The target is TonB from Thioalkalivibrio sp., an energy transducer of the kind that powers transport across the bacterial outer membrane.

Target sequence: MEEGDGEPFEEPGFGAAYLNNPPPEYPRISQRRREQGTVVLWVSVAADGSPVNWRVERSSGHERLDDAALEAVSGWRFEPARRGNRPVAASVLVPMEFRLQ

Starting minibinder, 92 residues: EDEDEEEEEFEDGDWKITIKIIFPEPGEDYYIVNVILVNTKEGLRFVNYSFKIPIDEKKSFSDVKAEARKIALELSEEASKEEGLPFRFLEQ

Backbone model:
């Protein structure tokens, strides 16, 4: 039949310090125009941790912020998803929040 | 690039906090401050706050750094109350 009966699944990770994933820059024009919001990116992560494909899953409402998020994630490294001890390809949602104070 | 900003990084509770203070451009009378919060426990949340600190002849740059740090700690405290907002709210 099927299995999936004992091996835990861990989603891809992106927040650990050793990955050195720099934050997206807050665009200066967006700061002056007081644009803010949250971009949610969908990222396909290969078994070796490489981001293979990515897109805006949910726009911030501002193209400039969305583009900043896309630019940042294009250079990121990920911890691959795992099934048990085996790295596997999987996707993950990456929220990037831009807030004015 | 390094010449026009100052950066500090530390952890507080479940957050890795990065403070970047950007020196004024010509004609500007404020510092731009970015406070970046990354949740160290879940690794799924990343927030970049932006705000301004006005130039004040009575404030040293050390005072500006202290003000930025105080605000950063307040923001991390507020973010802790939100419990990883994007994913939890998306699931509901």
């Amino acid at each position: 039949m099927e299995e999936g009966d004992g091996e835990p699944f861990e989603e891809p990770g992106f927040g650990a310090a050793y990955l050195n994933n720099p934050p997206p820059e807050y665009p200066r024009i967006s700061q002056r125009r007081r644009e803010q919001g949250t971009v949610v990116l969908w990222v396909s992560v290969a078994a070796d941790g490489s981001p293979v494909n990515w897109r805006v899953e949910r726009s911030s409402g501002h193209e400039r912020l969305d583009d900043a998020a896309l630019e940042a994630v294009s250079g990121w490294r990920f911890e691959p998803a795992r099934r048990g001890n085996r790295p596997v390809a999987a996707s993950v949602l990456v929220p990037m929040e831009f807030r004015l104070q | 690039e390094d010449e026009d900003e100052e950066e500090e990084e530390f952890e507080d509770g479940d957050w890795k906090i990065t403070i970047k203070i950007i020196f004024p451009e010509p004609g500007e009378d404020y510092y731009i401050v970015n406070v970046i919060l990354v949740n160290t426990k879940e690794g799924l949340r990343f927030v970049n706050y932006s705000f301004k600190i006005p130039i004040d002849e009575k404030k040293s740059f050390s005072d500006v750094k202290a003000e930025a740090r105080k605000i950063a700690l307040e923001l991390s405290e507020e973010a802790s109350k939100e419990e990883g907002l994007p994913f939890r709210f998306l699931e509901q």

The site takes in a target strand around E97 and R99, the P23 to Y26 loop, and a helix bearing R28, Q31 and R32. The binder's fourth strand pairs with that target strand through backbone hydrogen bonds. All structures and binding outcomes here are computed, not measured.

The first variant combines I22->M and R45->E. I22 grazes target R28, while R45 forms a salt bridge with target E97 near target R99. The pair is predicted to make the binder less potent. No reliable pose emerges. An acid facing target E97 could be repelled, though neither substitution is isolated.

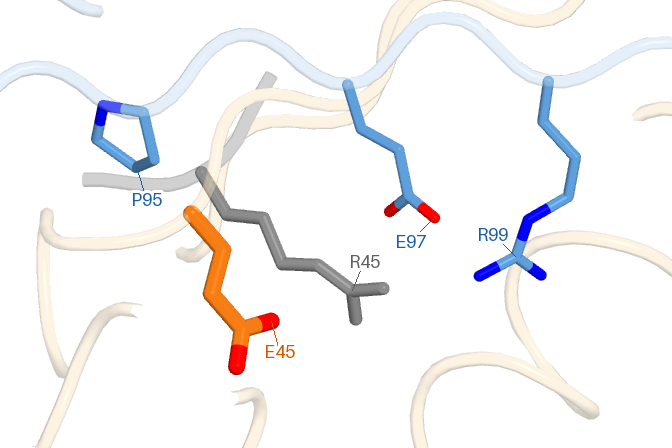
R45->E beside target P95, E97 and R99, with the old side chain gray, the new one orange and target residues blue. These views use one predicted model apiece and draw its polar contacts as dashes; the description keeps to bonds found in a majority of the models.

Next come N34->I and E82->W. N34 lightly touches target Y26 and Q31, and E82 forms a salt bridge with target R99. Under these substitutions, predicted affinity falls. The complex cannot be modelled with confidence, and either loss of a polar side chain might be responsible.

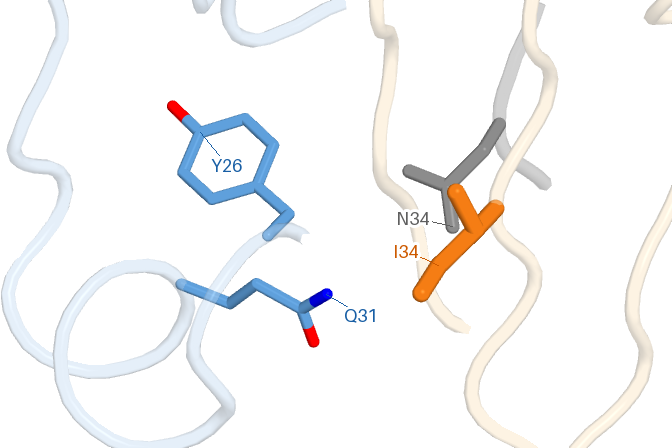
N34->I beside target Y26 and Q31.

V38->Q and P86->R replace a valine without steady target contact and a proline that brushes target P95. The computed effect is about neutral. Q38 grazes target F14 and N21, R86 finds no steady partner, and binder F89 gains packing on target V40 and L93, apparently to little benefit.

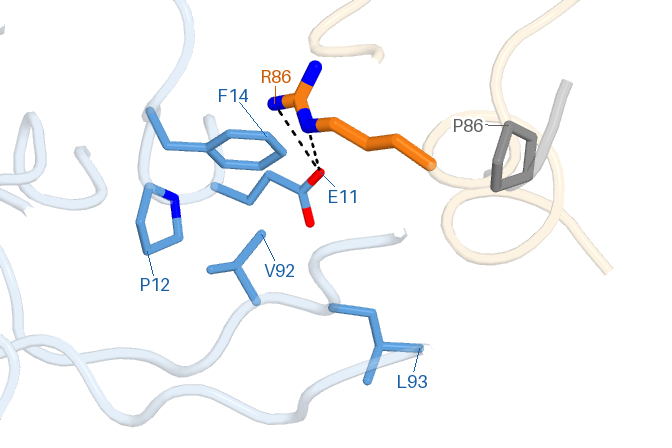
P86->R near target E11, P12, F14, V92 and L93, with the old binder laid onto the new pose.

Y49->K is paired with F87->M. Y49 packs on and hydrogen-bonds to target R99, and F87 packs on target L93 and P95. The binder is now expected to bind less readily. Its pose is uncertain. Lysine would put a positive charge beside target R99, a plausible but unisolated cause.

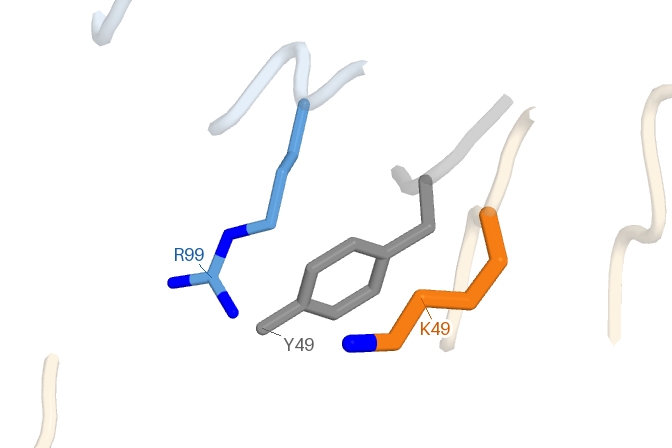
Y49->K beside target R99.

R45->T alone replaces the arginine that pairs with target E97 and lies near target R99. This form is predicted to grip about as tightly. T45 makes no steady contact, while binder L44 and N48 gain packing on target W76 and F98, respectively. The salt bridge seems dispensable, perhaps because repulsion from target R99 offsets it.

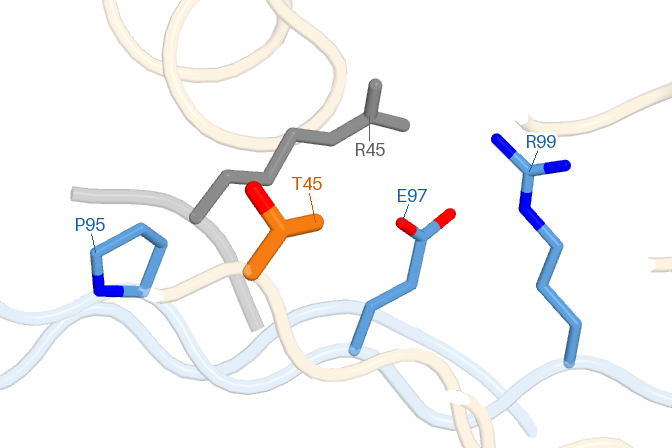
R45->T beside target P95, E97 and R99.

F46->N and F87->L remove aromatic rings that pack on target P23, P24 and M96, and on target L93 and P95, respectively. Together they lower predicted potency. No dependable pose is found. A small polar asparagine probably covers the target's nonpolar patch poorly, although L87 may contribute.

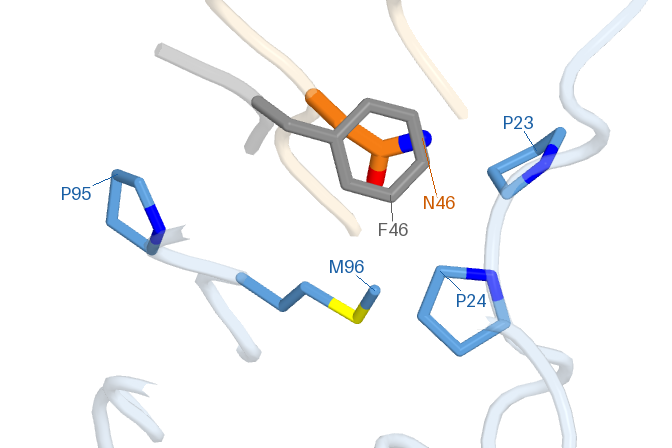
F46->N beside target P23, P24, P95 and M96.

The next variant carries I36->Q and K52->Q. I36 packs on target P23, and K52 has no steady target contact. Modelled affinity rises sharply, and this becomes the working design. Q36 keeps the packing and adds a hydrogen bond to the backbone of target P24, while Q52 grazes target R34. Both the new bond and the removal of positive charge near an arginine could help, and their shares cannot be separated.

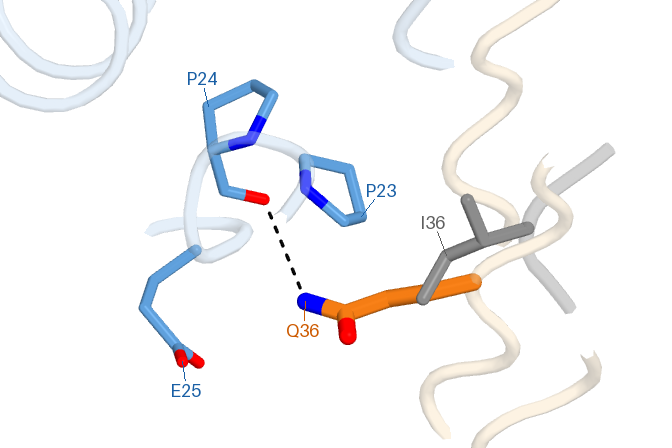
I36->Q beside target P23, P24 and E25.

I32->L comes with F87->M. In the working design, I32 packs on target Q31 and R32, and F87 no longer has a steady contact. The predicted effect is favorable, and both are carried forward. L32 packs on the same residues and M87 has no steady partner, so the contacts leave the gain unexplained.

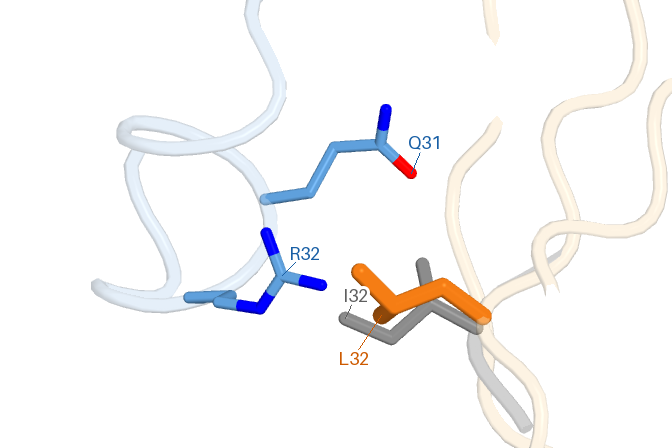
I32->L beside target Q31 and R32.

L44->K and S50->A follow. L44 brushes target F14 and G15. S50 packs on target Y26 and Q31, hydrogen-bonds to Q31, and pairs its backbone with target R99 and Q101. The variant is expected to bind less readily. K44 packs on target F14, and A50 keeps the packing and backbone pairing but loses the bond to target Q31, a possible cause.

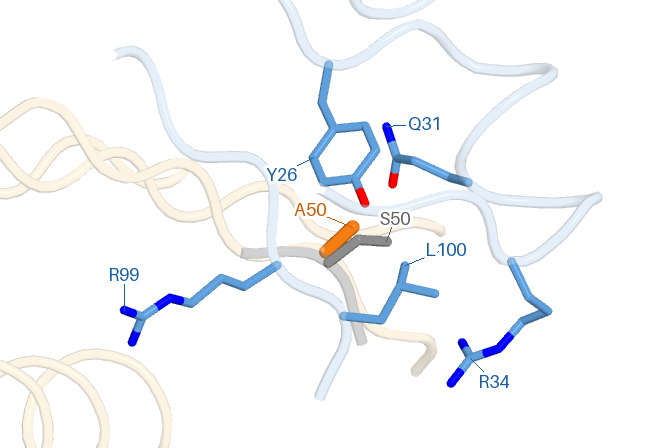
S50->A among target Y26, Q31, R34, R99 and L100.

S50->A alone removes the hydroxyl that bonds to target Q31. The alanine form grips less tightly in the prediction. Its packing and backbone bonds persist, which points to the side-chain hydrogen bond as what serine contributes.

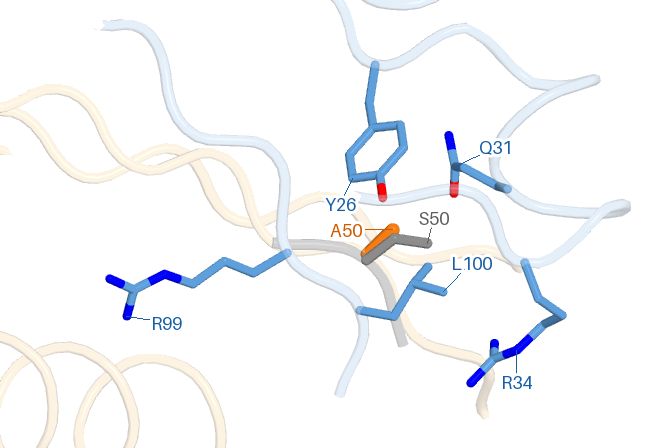
S50->A with target Y26, Q31, R34, R99 and L100.

A79->V enlarges a residue in the binder's first helix that has no steady target contact. It is predicted to make the binder more potent and joins the working design. V79 only grazes target R99. The extra bulk may support the binder residues around that arginine, but so light a contact explains little.

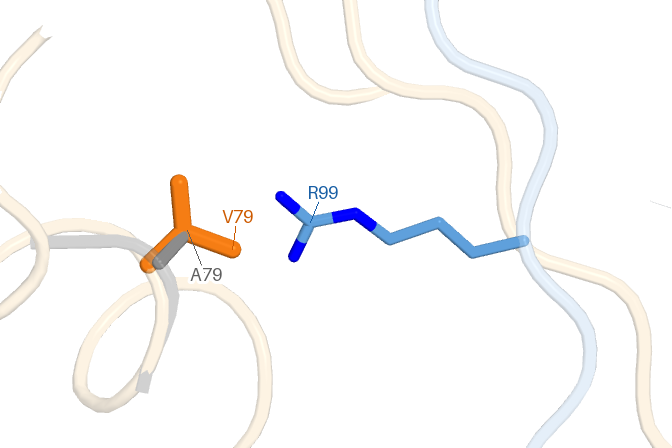
A79->V beside target R99.

V33->I and E91->M change a valine that brushes target Q31 and a glutamate without steady contact. Computed affinity hardly moves. I33 keeps the light touch, M91 finds no partner, and binder L90 loses its packing on target L93. Neither new side chain appears to add useful surface.

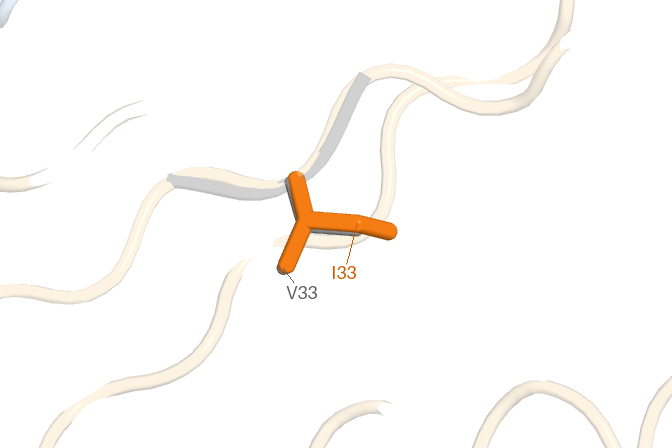
V33->I, with no target residue close enough to be drawn.

L44->K is now combined with E91->M. Here L44 packs on target F14 and G15, and E91 has no steady partner. The predicted effect is roughly neutral. K44 only grazes target E11 and F14. M91 packs on target V40, L93 and P95 and binder M87 on target P95, while binder L90 leaves target L93. Gains and losses may cancel.

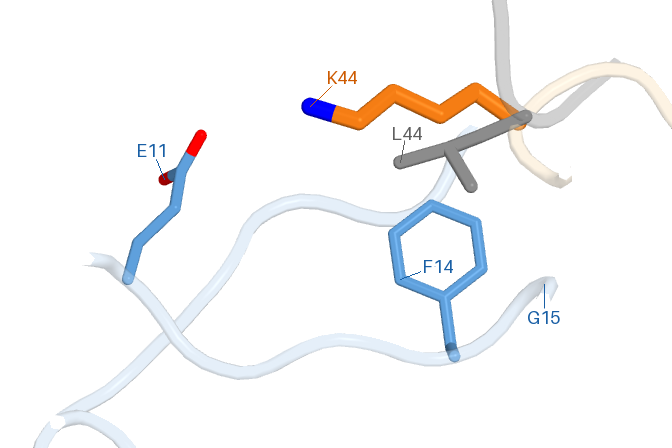
L44->K beside target E11, F14 and G15.

Q92->L replaces the binder's terminal residue, which lightly touches target R58. The binder is expected to bind much as before. L92 has no steady contact and binder L44 loses its packing on target G15, suggesting that neither contact matters much.

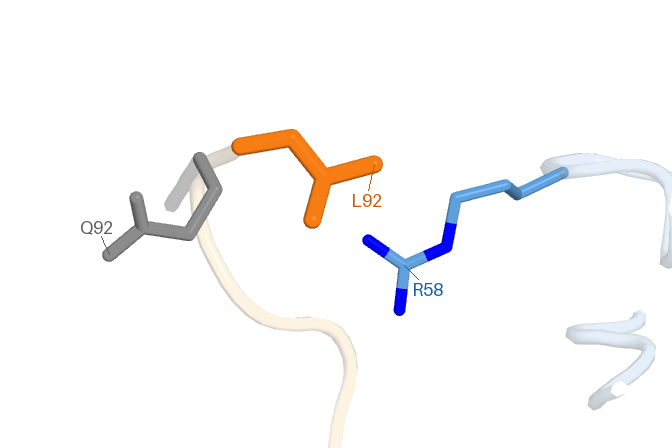
Q92->L near target R58.

E91->M by itself replaces a glutamate with no steady hold on the target. This form grips about as tightly in the model. M91 makes no steady contact, and binder L90 again leaves target L93. The methionine packing seen alongside K44 does not recur, so it seems unreliable.

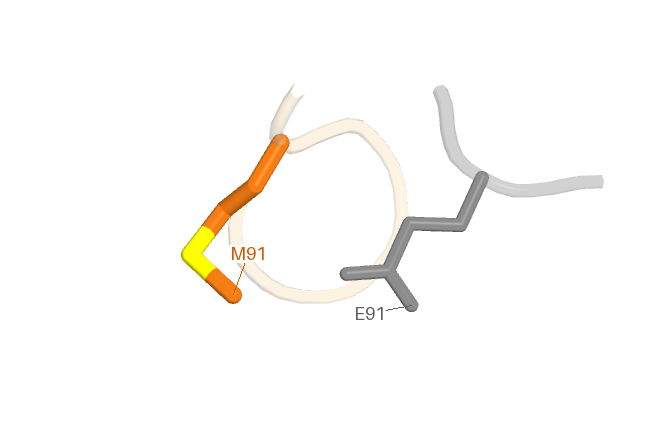
E91->M, with the old binder laid onto the new pose and no target residue close enough to be drawn.

V33->I and S50->A both concern target Q31, which V33 grazes and S50 hydrogen-bonds. The pair lowers predicted potency. I33 still only brushes it and A50 loses the bond, which probably accounts for the decline, as with alanine alone.

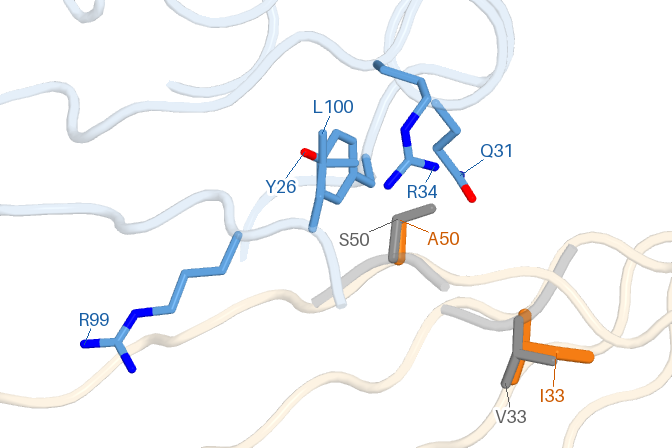
S50->A, made with V33->I, near target Y26, Q31, R34, R99 and L100.

N34->L replaces the asparagine lying lightly against target Y26 and Q31. Under this substitution, modelled affinity drops steeply. L34 packs on target Y26, but binder N48 loses its own packing there. Leucine may displace this neighbor on the pairing strand. The earlier setback involving isoleucine is also consistent with a poor fit for branched nonpolar side chains here.

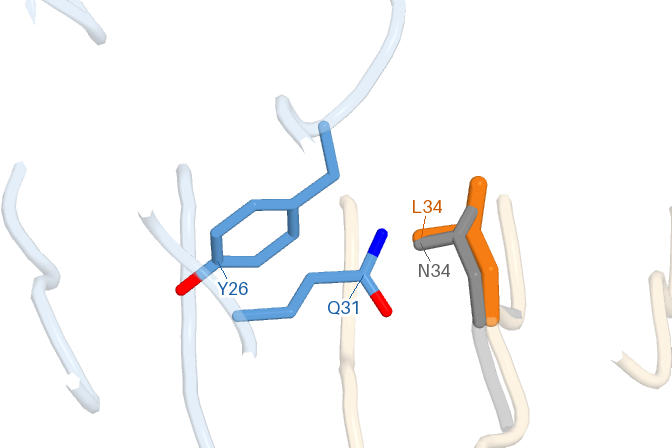
N34->L beside target Y26 and Q31.

S50->A is joined by E91->M, changing the serine bonded to target Q31 and a glutamate without steady contact. The computed effect is unfavorable. A50 lacks the side-chain bond, M91 has no steady partner, and binder L90 comes off target L93. Since E91->M alone is about neutral, the missing hydroxyl is the likelier cause.

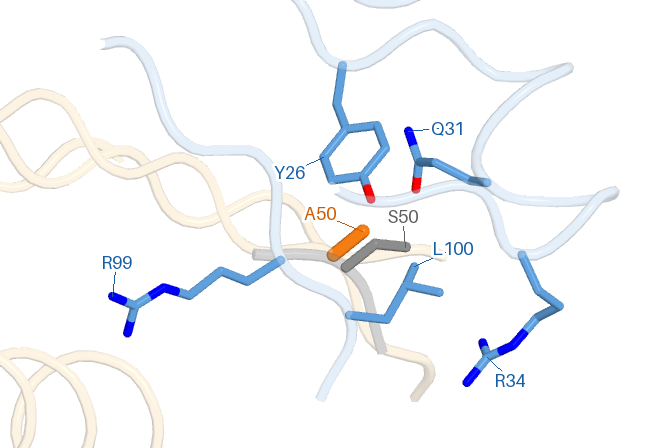
S50->A near target Y26, Q31, R34, R99 and L100.

L44->K and S50->A are tried again, now with V79 present. L44 packs on target F14 and G15, and S50 bonds to target Q31. The binder is predicted to bind less readily. K44 grazes target F14 and P95, and A50 loses the bond. Target G15 gains a backbone hydrogen bond from binder G43 and packing from binder F46, while binder L32 and L90 leave target Q31 and L93, respectively. The new contacts apparently cannot make up for the serine.

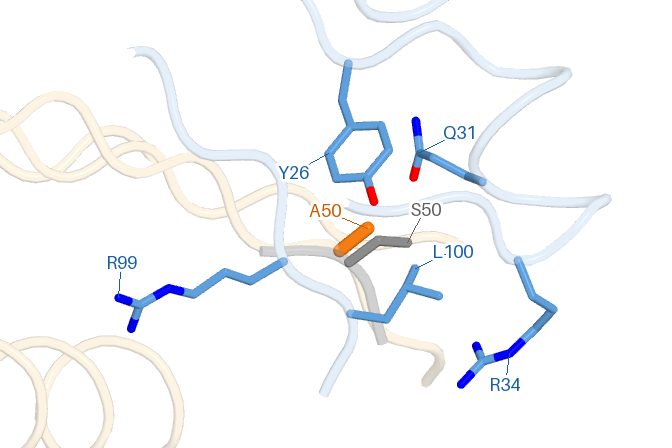
S50->A beside target Y26, Q31, R34, R99 and L100.

The best design carries I32->L, I36->Q, K52->Q, A79->V and F87->M. It is predicted to bind far better than the start, with a confidently modelled interface.

Final sequence: EDEDEEEEEFEDGDWKITIKIIFPEPGEDYYLVNVQLVNTKEGLRFVNYSFQIPIDEKKSFSDVKAEARKIALELSEEVSKEEGLPMRFLEQ

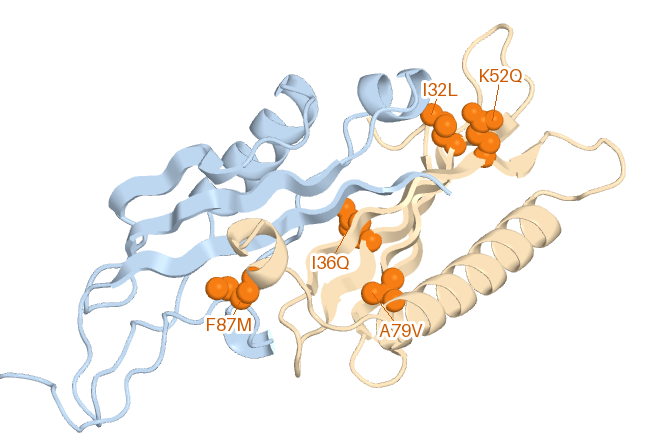
The whole final complex, with the target pale blue, the binder pale orange and side chains that differ from the start as orange spheres.

For this target, the predictions favor a binder strand, positions 46 to 50, whose backbone pairs with target E97, R99 and Q101. Position 50 wants serine's hydroxyl for target Q31, and N48 bonds to the backbone of target P24 while packing on target Y26. An aromatic F46 covers target F14, P23 and W76, and Y49 and an acidic E82 engage target R99, though these are tested only in paired substitutions.

Around that strand, the models favor valine at 79, a glutamine at 36 that reaches the target backbone together with a neutral Q52, and leucine at 32 together with M87. Binder acids at 4, 5, 25 and 28 complement target R28 and R32, although their contribution is untested. Binder positions 33, 44, 91 and 92 appear tolerant of the replacements tried, and 45 accepts threonine.

The predictions most clearly disfavor leucine at 34 and alanine at 50. More tentatively, they argue against a small polar residue at 46 and against like charges placed opposite target E97 or R99.